Researcher: The target is a CBS domain-containing protein: MSQKILGEKLKISQSLISRIESGAVDPPYSKLKRIYEYLENERKIREKSKNHAEDIMTRNLHSITINSTIKDVVDLMNKYEISQLPIIKKNLNLGSITSKKIQKSITDNPQIINMDVSLIKELPFPEIDKKWSVKDISDLLLQYPAVLVRENNDYIGIITDSDLLKINNKK

The starting minibinder is: MSEEEKEEIKKFLRSILSIAEKILSRAIEILEFLESKPGSDERTEELKDVLIALISYLSSIIIFITIRIARIQ

Here is the predicted structure of the unmutated complex.
């Protein structure tokens, strides 16, 4: 926001704003308070009007290691009624697997059920932070079955198309 | 921009995305191979660090391109 636009909205001259920014004058408390309140209110409105990854993500993240058998993965998917799993080792996102990929692979070669999931794993799910907007997440989900939410060294959640529906149901 | 131009740009971006995905897959395979070896020297650990950085950078590029393709209408 330019100095002129800010000054006009707060009824403060552009020259005063320039002098304050340069340190040439110490503004009256009431004018500084109005500037602060305006900026703080704009920030709060933006935060209220957006949903973020942390607001919709599924927090009970299930994962597998590369040494899991395809049978172990199928059993896990059935137990928790999930269709996709990340492959994570030592906090590294190394791959993924879906029920669709498993079904195709078993159809092509039934003997694979007892082999390591590494034989059919796919690319890792994208990683985002908890403050990502739903719009950006929706764009990623056009190409990926899931998105992982990372905070520091931890994976704190996963987002799928099912999770996007949470926004519509809360209205 | 014409619909033909939009489709040519998407096709180009998808080809770049495919290349980035192949490189990412290879980097992960090499890292997993290096991780499977017991006892490593300093050069091996430096190579693992380079691969981890490359994986992170490629993952960011893939996300950027994916979002760009989705927003071309």
């Amino acid at each position: 926001m330019s100095q002129k636009i800010l000054g006009e909205k707060l009824k403060i001259s552009q020259s005063l704003i320039s002098r304050i920014e340069s340190g040439a004058v110490d503004p009256p408390y009431s004018k500084l308070k109005r500037i602060y309140e305006y900026l703080e209110n704009e920030r709060k409105i933006r935060e209220k009007s957006k949903n973020h990854a942390e607001d919709i993500m599924t927090r009970n993240l299930h994962s597998i290691t590369i040494n899991s058998t395809i049978k172990d993965v199928v059993d896990l998917m059935n137990k928790y009624e999930i269709s996709q799993l990340p492959i994570i080792k030592k906090n590294l996102n190394l791959g993924s697997i879906t029920s669709k990929k498993i079904q195709k692979s078993i159809t092509d070669n039934p003997q694979i059920i007892n082999m390591d999931v590494s034989l059919i794993k796919e690319l890792p799910f994208p990683e985002i932070d908890k403050k990502w907007s739903v719009k950006d997440i929706s764009d990623l989900l056009l190409q990926y079955p899931a998105v992982l939410v990372r905070e520091n060294n931890d994976y704190i959640g996963i987002i799928t198309d099912s999770d996007l529906l949470k926004i519509n149901n809360k209205k | 921009m014409s619909e033909e131009e939009k489709e040519e740009i998407k096709k180009f971006l998808r080809s770049i995305l495919s290349i980035a995905e192949k490189i990412l897959s290879r980097a992960i395979e090499i890292l997993e191979f290096l991780e499977s070896k017991p006892g490593s020297d300093e050069r091996t650990e430096e190579l693992k660090d380079v691969l981890i950085a490359l994986i992170s950078y490629l993952s960011s590029i893939i996300i950027f391109i994916t979002i760009r393709i989705a927003r071309i209408q």

Modeller: All structures and binding changes here come from a prediction model and its assessment of each interface, not from measurement.

Researcher: The first round is Leu24→Pro, in the binder's first helix, where leucine rests against target Leu123.

Modeller: It is predicted to be strongly deleterious, and no reliable binding arrangement emerges. Proline lacks the backbone NH a helix needs, so it probably distorts the helix as well as removing a hydrophobic contact.

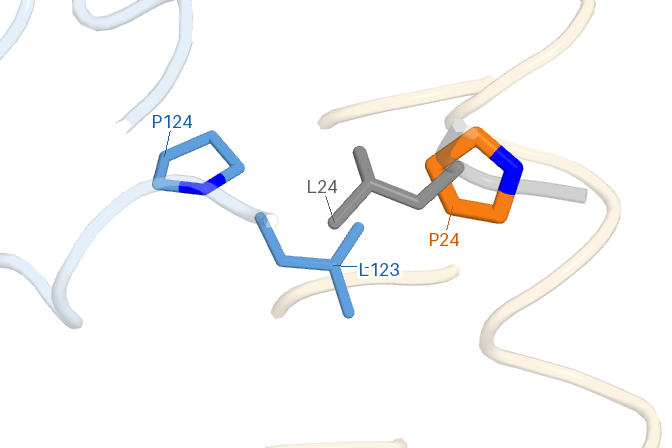
Leu24→Pro is overlaid on the earlier complex by Leu123 and Pro124, with the old side chain gray, the new one orange and target residues blue. Each close-up shows one of several predicted models, with close polar atoms joined by dashes; the description keeps to bonds found in a majority of the models.

Researcher: What about Ile67→Phe + Arg71→Met, in the second helix? Ile67 touches target Trp132 and Leu140, while Arg71 forms salt bridges with Asp136 and Asp139, near Lys135.

Modeller: The pair is predicted to be highly deleterious, again without a dependable complex. Phenylalanine may crowd the site, and methionine cannot pair with the aspartates, but their effects can't be separated.

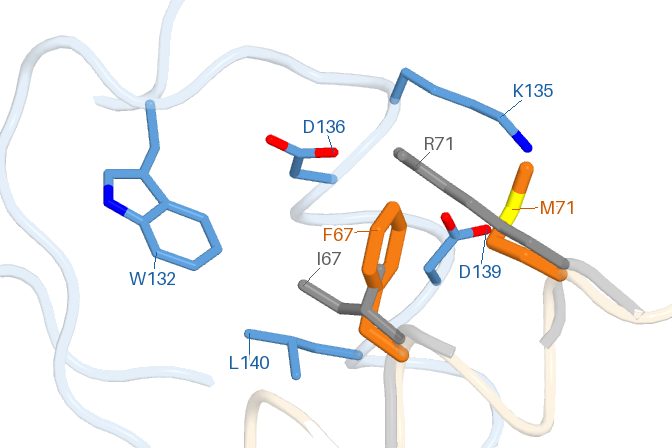
Ile67→Phe + Arg71→Met is overlaid on the earlier complex near target Trp132, Asp136, Asp139 and Leu140.

Researcher: Next is Ile9→Glu, at a first-helix position with no consistent target contact.

Modeller: That is predicted to be beneficial, and it becomes the template. The binder repositions, but glutamate makes no lasting contact either, so the contacts leave the gain unexplained.

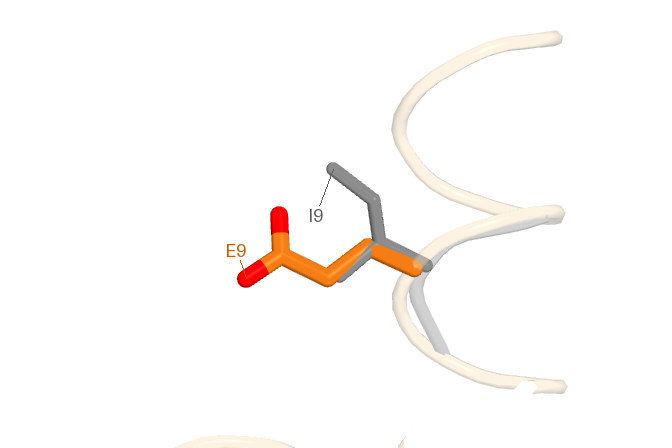
Ile9→Glu is shown with no target residue close enough to draw.

Researcher: And Glu21→Trp + Ala70→His? Glu21 lies against target Leu123, and Ala70 against Asp139.

Modeller: Together they are predicted to be severely deleterious, leaving the binder's placement uncertain. Both add bulk at existing contacts, so either could be too large.

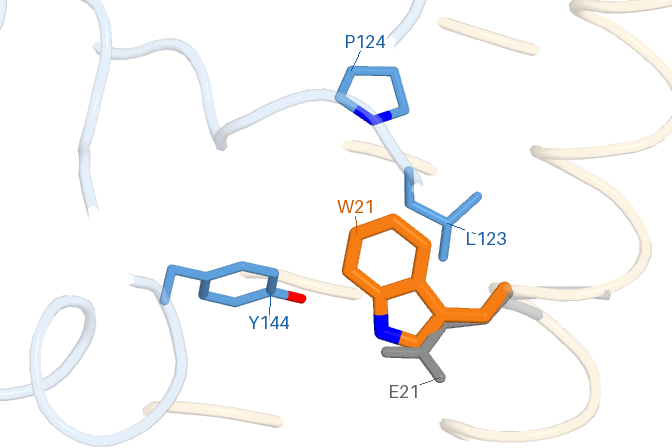
Glu21→Trp is overlaid on the earlier complex near target Leu123, Pro124 and Tyr144.

Researcher: Glu35, in the first helix, forms a salt bridge with target Lys90. What does Glu35→Ser do?

Modeller: The substitution is predicted to be neutral, so the template keeps glutamate. Serine has no regular partner, and the binder moves. The bridge seems dispensable, as charge pairs exposed to water often are.

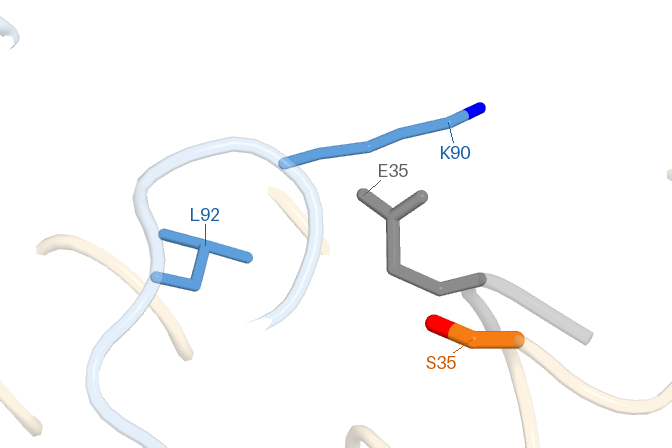
Glu35→Ser is shown beside target Lys90 and Leu92.

Researcher: How does Ile63→Arg fare? This second-helix isoleucine sits against target Pro126, Trp132 and Leu140.

Modeller: It is predicted to be deleterious. Arginine keeps those neighbours and hydrogen-bonds to the backbone of target Glu127, while the Glu35 bridge disappears. The new bond probably fails to repay the cost of putting a long, charged side chain on a hydrophobic patch.

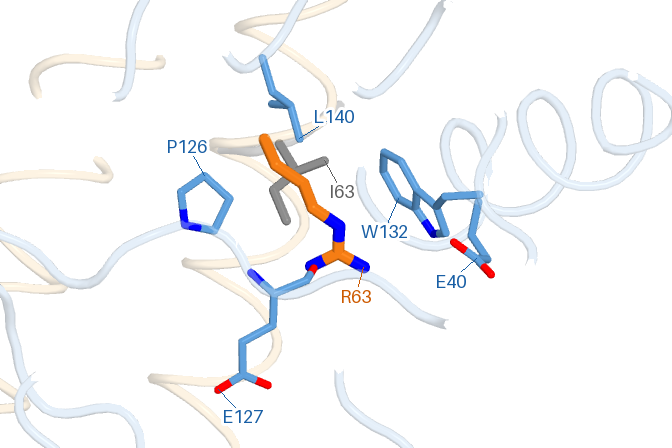
Ile63→Arg is shown near target Pro126, Glu127, Trp132 and Leu140, with the old binder overlaid on the new complex.

Researcher: And Ile63→Phe, against that same patch?

Modeller: This one is predicted to be strongly deleterious. The ring retains target Pro126 and Leu140 but trades Trp132 for Tyr144. The binder shifts, bringing its Ala53 to target Tyr29 and its Tyr57 to Lys33 and Tyr36. Alongside arginine, this suggests the site needs isoleucine's compact shape as well as its hydrophobicity.

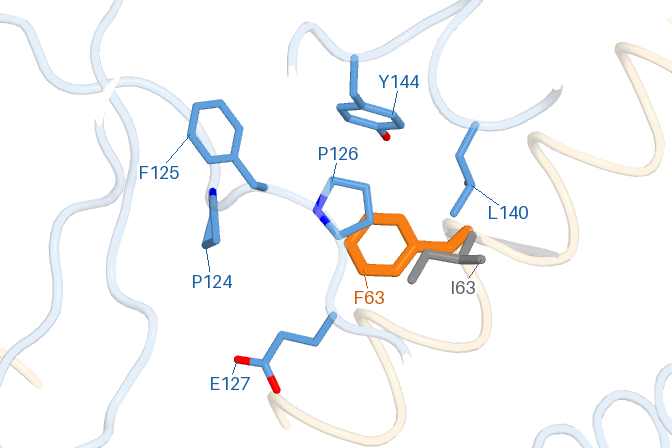
Ile63→Phe is shown near target Pro126, Leu140 and Tyr144, with the old binder overlaid on the new complex.

Researcher: Now Leu31→Arg + Ile63→Arg. Leu31, in the first helix, touches target Leu92, and Ile63 has its usual patch.

Modeller: The combination is predicted to be deleterious. Arg31 still reaches Leu92, and Arg63 repeats its earlier contacts. The binder moves, and its Ile62 meets target Tyr144, but its Leu24, Glu35 and Ile52 lose their partners. Arg63 is unfavorable alone, so I can only say that Arg31 doesn't rescue it.

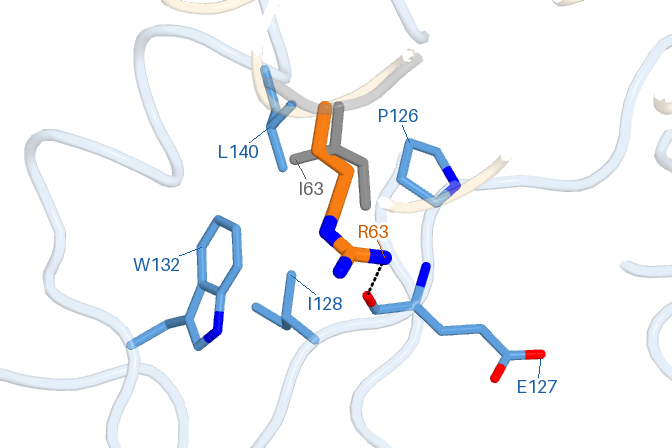
Ile63→Arg is shown among target Pro126, Glu127, Trp132 and Leu140.

Researcher: What of Ile52→Asp + Thr66→Asn, in the second helix? Ile52 contacts target Leu92, and Thr66 contacts Leu140 and Gln143.

Modeller: They are predicted to be deleterious together. Asp52 only grazes Leu92. Asn66 keeps Gln143 and hydrogen-bonds to target Tyr144 but leaves Leu140, and the repositioned binder loses its Glu35 bridge. Poorer coverage of the target leucines is a plausible cause, though either substitution could dominate.

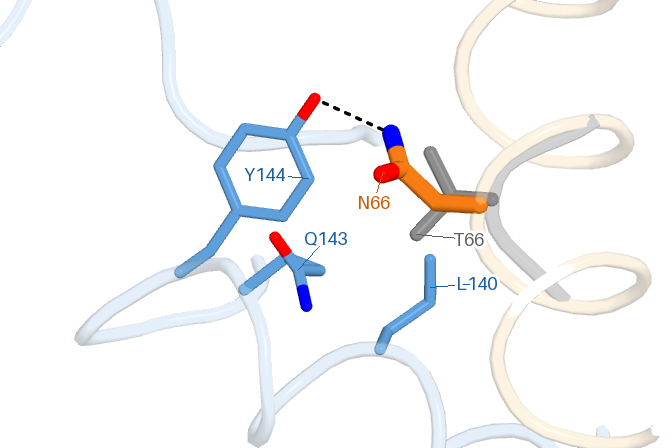
Thr66→Asn is shown near target Leu140, Gln143 and Tyr144, with the old binder overlaid on the new complex.

Researcher: Back to the leucine on target Leu123: Leu24→Gln?

Modeller: Glutamine is predicted to be deleterious, though less so than proline. The binder shifts, and Gln24 merely brushes target Pro124. Since glutamine suits helices, the hydrophobic contact itself appears to matter.

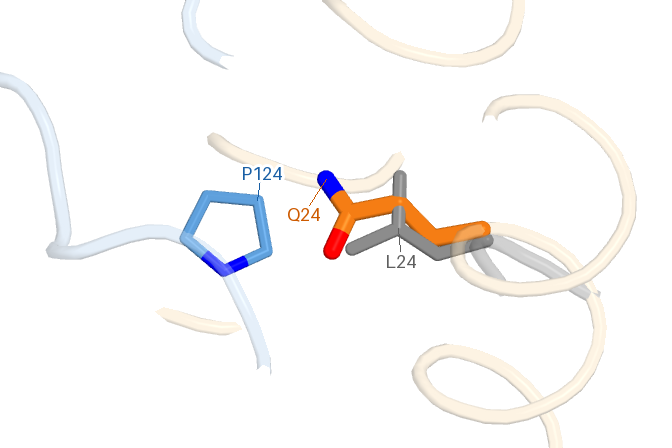
Leu24→Gln is shown beside target Pro124, with the old binder overlaid on the new complex.

Researcher: And Ile67→Asn alone, where isoleucine meets target Trp132 and Leu140?

Modeller: The effect is predicted to be markedly deleterious. The binder is displaced, with asparagine only skimming target Arg46, Asp136 and Asp139. A small polar amide is probably a poor partner for tryptophan and leucine. Both variants lacking Ile67 fare badly, which points to a hydrophobic anchor.

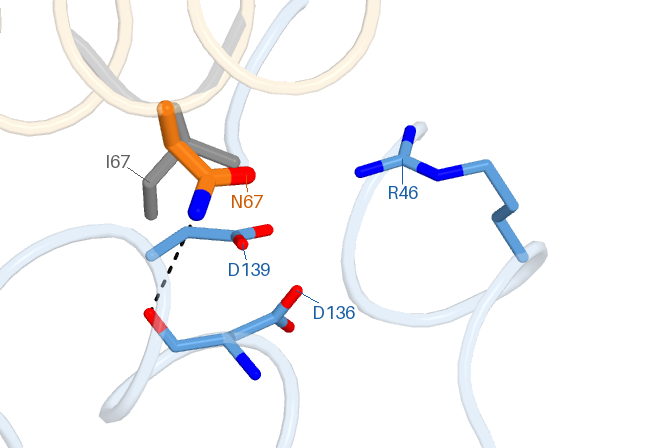
Ile67→Asn is shown near target Arg46, Asp136 and Asp139, with the old binder overlaid on the new complex.

Researcher: Next comes Lys22→Glu + Phe64→Val, one in each helix. Neither original residue contacts the target consistently.

Modeller: This pair is predicted to be strongly beneficial and joins Glu9 in the template. Glu22 has no stable partner, but the binder resettles with Val64 against target Tyr36, Leu39 and Glu40, and its Arg68 against Leu39. The smaller valine may let that target helix approach more closely, although the charge reversal could also contribute.

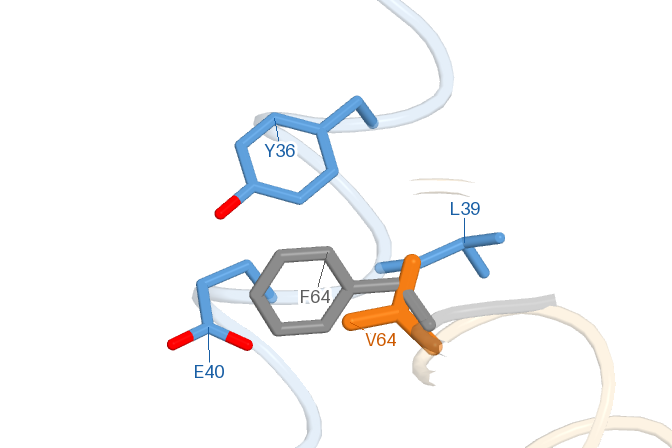
Phe64→Val is shown near target Tyr36, Leu39 and Glu40, with the old binder overlaid on the new complex.

Researcher: In this template, first-helix Arg26 lightly touches target Ile12. What about Arg26→Lys?

Modeller: Lysine is predicted to be neutral and isn't carried forward. It has no persistent contact, and binder Ile30 leaves target Leu10. Apparently both contacts can be spared here.

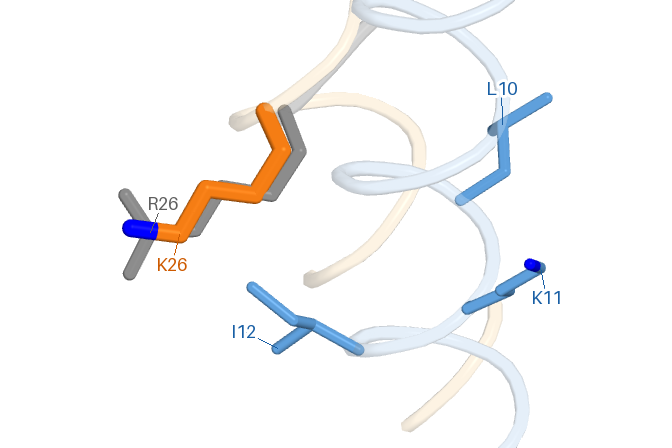
Arg26→Lys is shown near target Leu10, Lys11 and Ile12.

Researcher: And Arg26→Phe, replacing that same light contact?

Modeller: That is predicted to be deleterious. Phe26 meets target Ser13, and binder Ile16 and Glu32 gain target Leu32 and Ile66, respectively. However, binder Ile30, Tyr57 and Ile61 lose target Leu10, Tyr29 and Leu32, and binder Arg71 nears the similarly charged target Arg46. Lysine also loses the Ile30 contact, so the other changes are likelier causes.

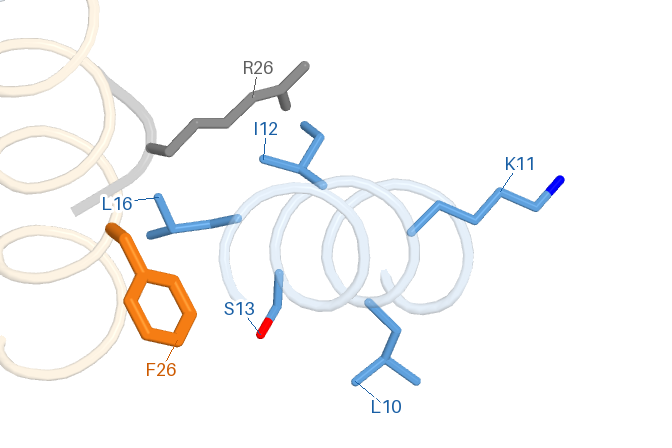
Arg26→Phe is shown near target Leu10, Ile12 and Ser13.

Researcher: What about Ile55→Arg + Ile61→Gln, in the second helix? Ile55 has no regular partner, while Ile61 lies against target Leu32 and Tyr36.

Modeller: The two are predicted to be highly deleterious. Arg55 forms a salt bridge with target Glu127 but sits near positive Arg150, and Gln61 disengages. As the binder shifts, its Arg68 gains target Ile35, while its Ile30, Tyr57 and Ser60 lose their hold on Leu10, Tyr29 and Tyr36. Lost hydrophobic packing and charge repulsion may both contribute.

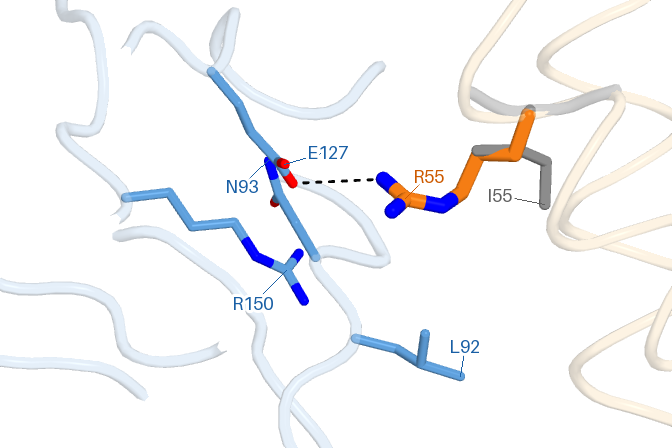
Ile55→Arg is shown near target Glu127 and Arg150, with the old binder overlaid on the new complex.

Researcher: Which design comes out best?

Modeller: The one carrying Ile9→Glu + Lys22→Glu + Phe64→Val. It has a confidently modelled interface and is predicted to bind far better than the start.

Its sequence is: MSEEEKEEEKKFLRSILSIAEEILSRAIEILEFLESKPGSDERTEELKDVLIALISYLSSIIIVITIRIARIQ

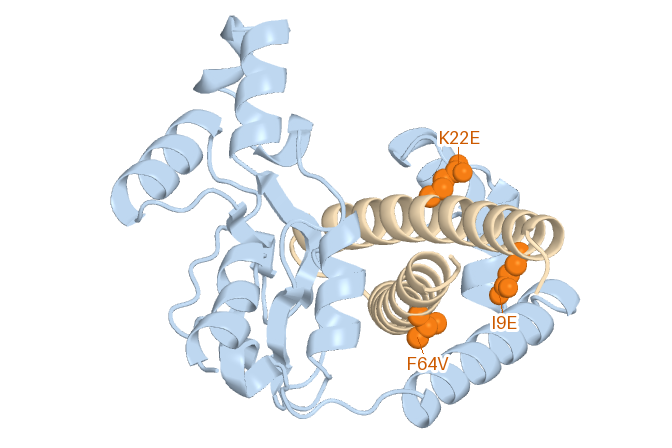
The final complex has the target pale blue, the binder pale orange and the side chains that differ from the start as orange spheres.

Researcher: What does this target want from a binder?

Modeller: The predictions favor aliphatic side chains that fit its hydrophobic patches. The clearest cases are binder Ile63 and Ile67 over target Trp132 and Leu140, and binder Leu24 on target Leu123. With less certainty, because they change only in pairs, they favor binder Val64 and Ile61 around target Tyr36, Ile52 and Thr66 against the target's leucines, and Arg71 beside the target's aspartates. Glutamates at binder positions 9 and 22 belong to the best design despite lacking steady contacts, while the Glu35 bridge looks optional.

They disfavor proline at binder position 24, polar replacements for the hydrophobic anchors, and phenylalanine at 26 or 63. In these models, a new hydrogen bond or salt bridge doesn't make up for disturbed packing.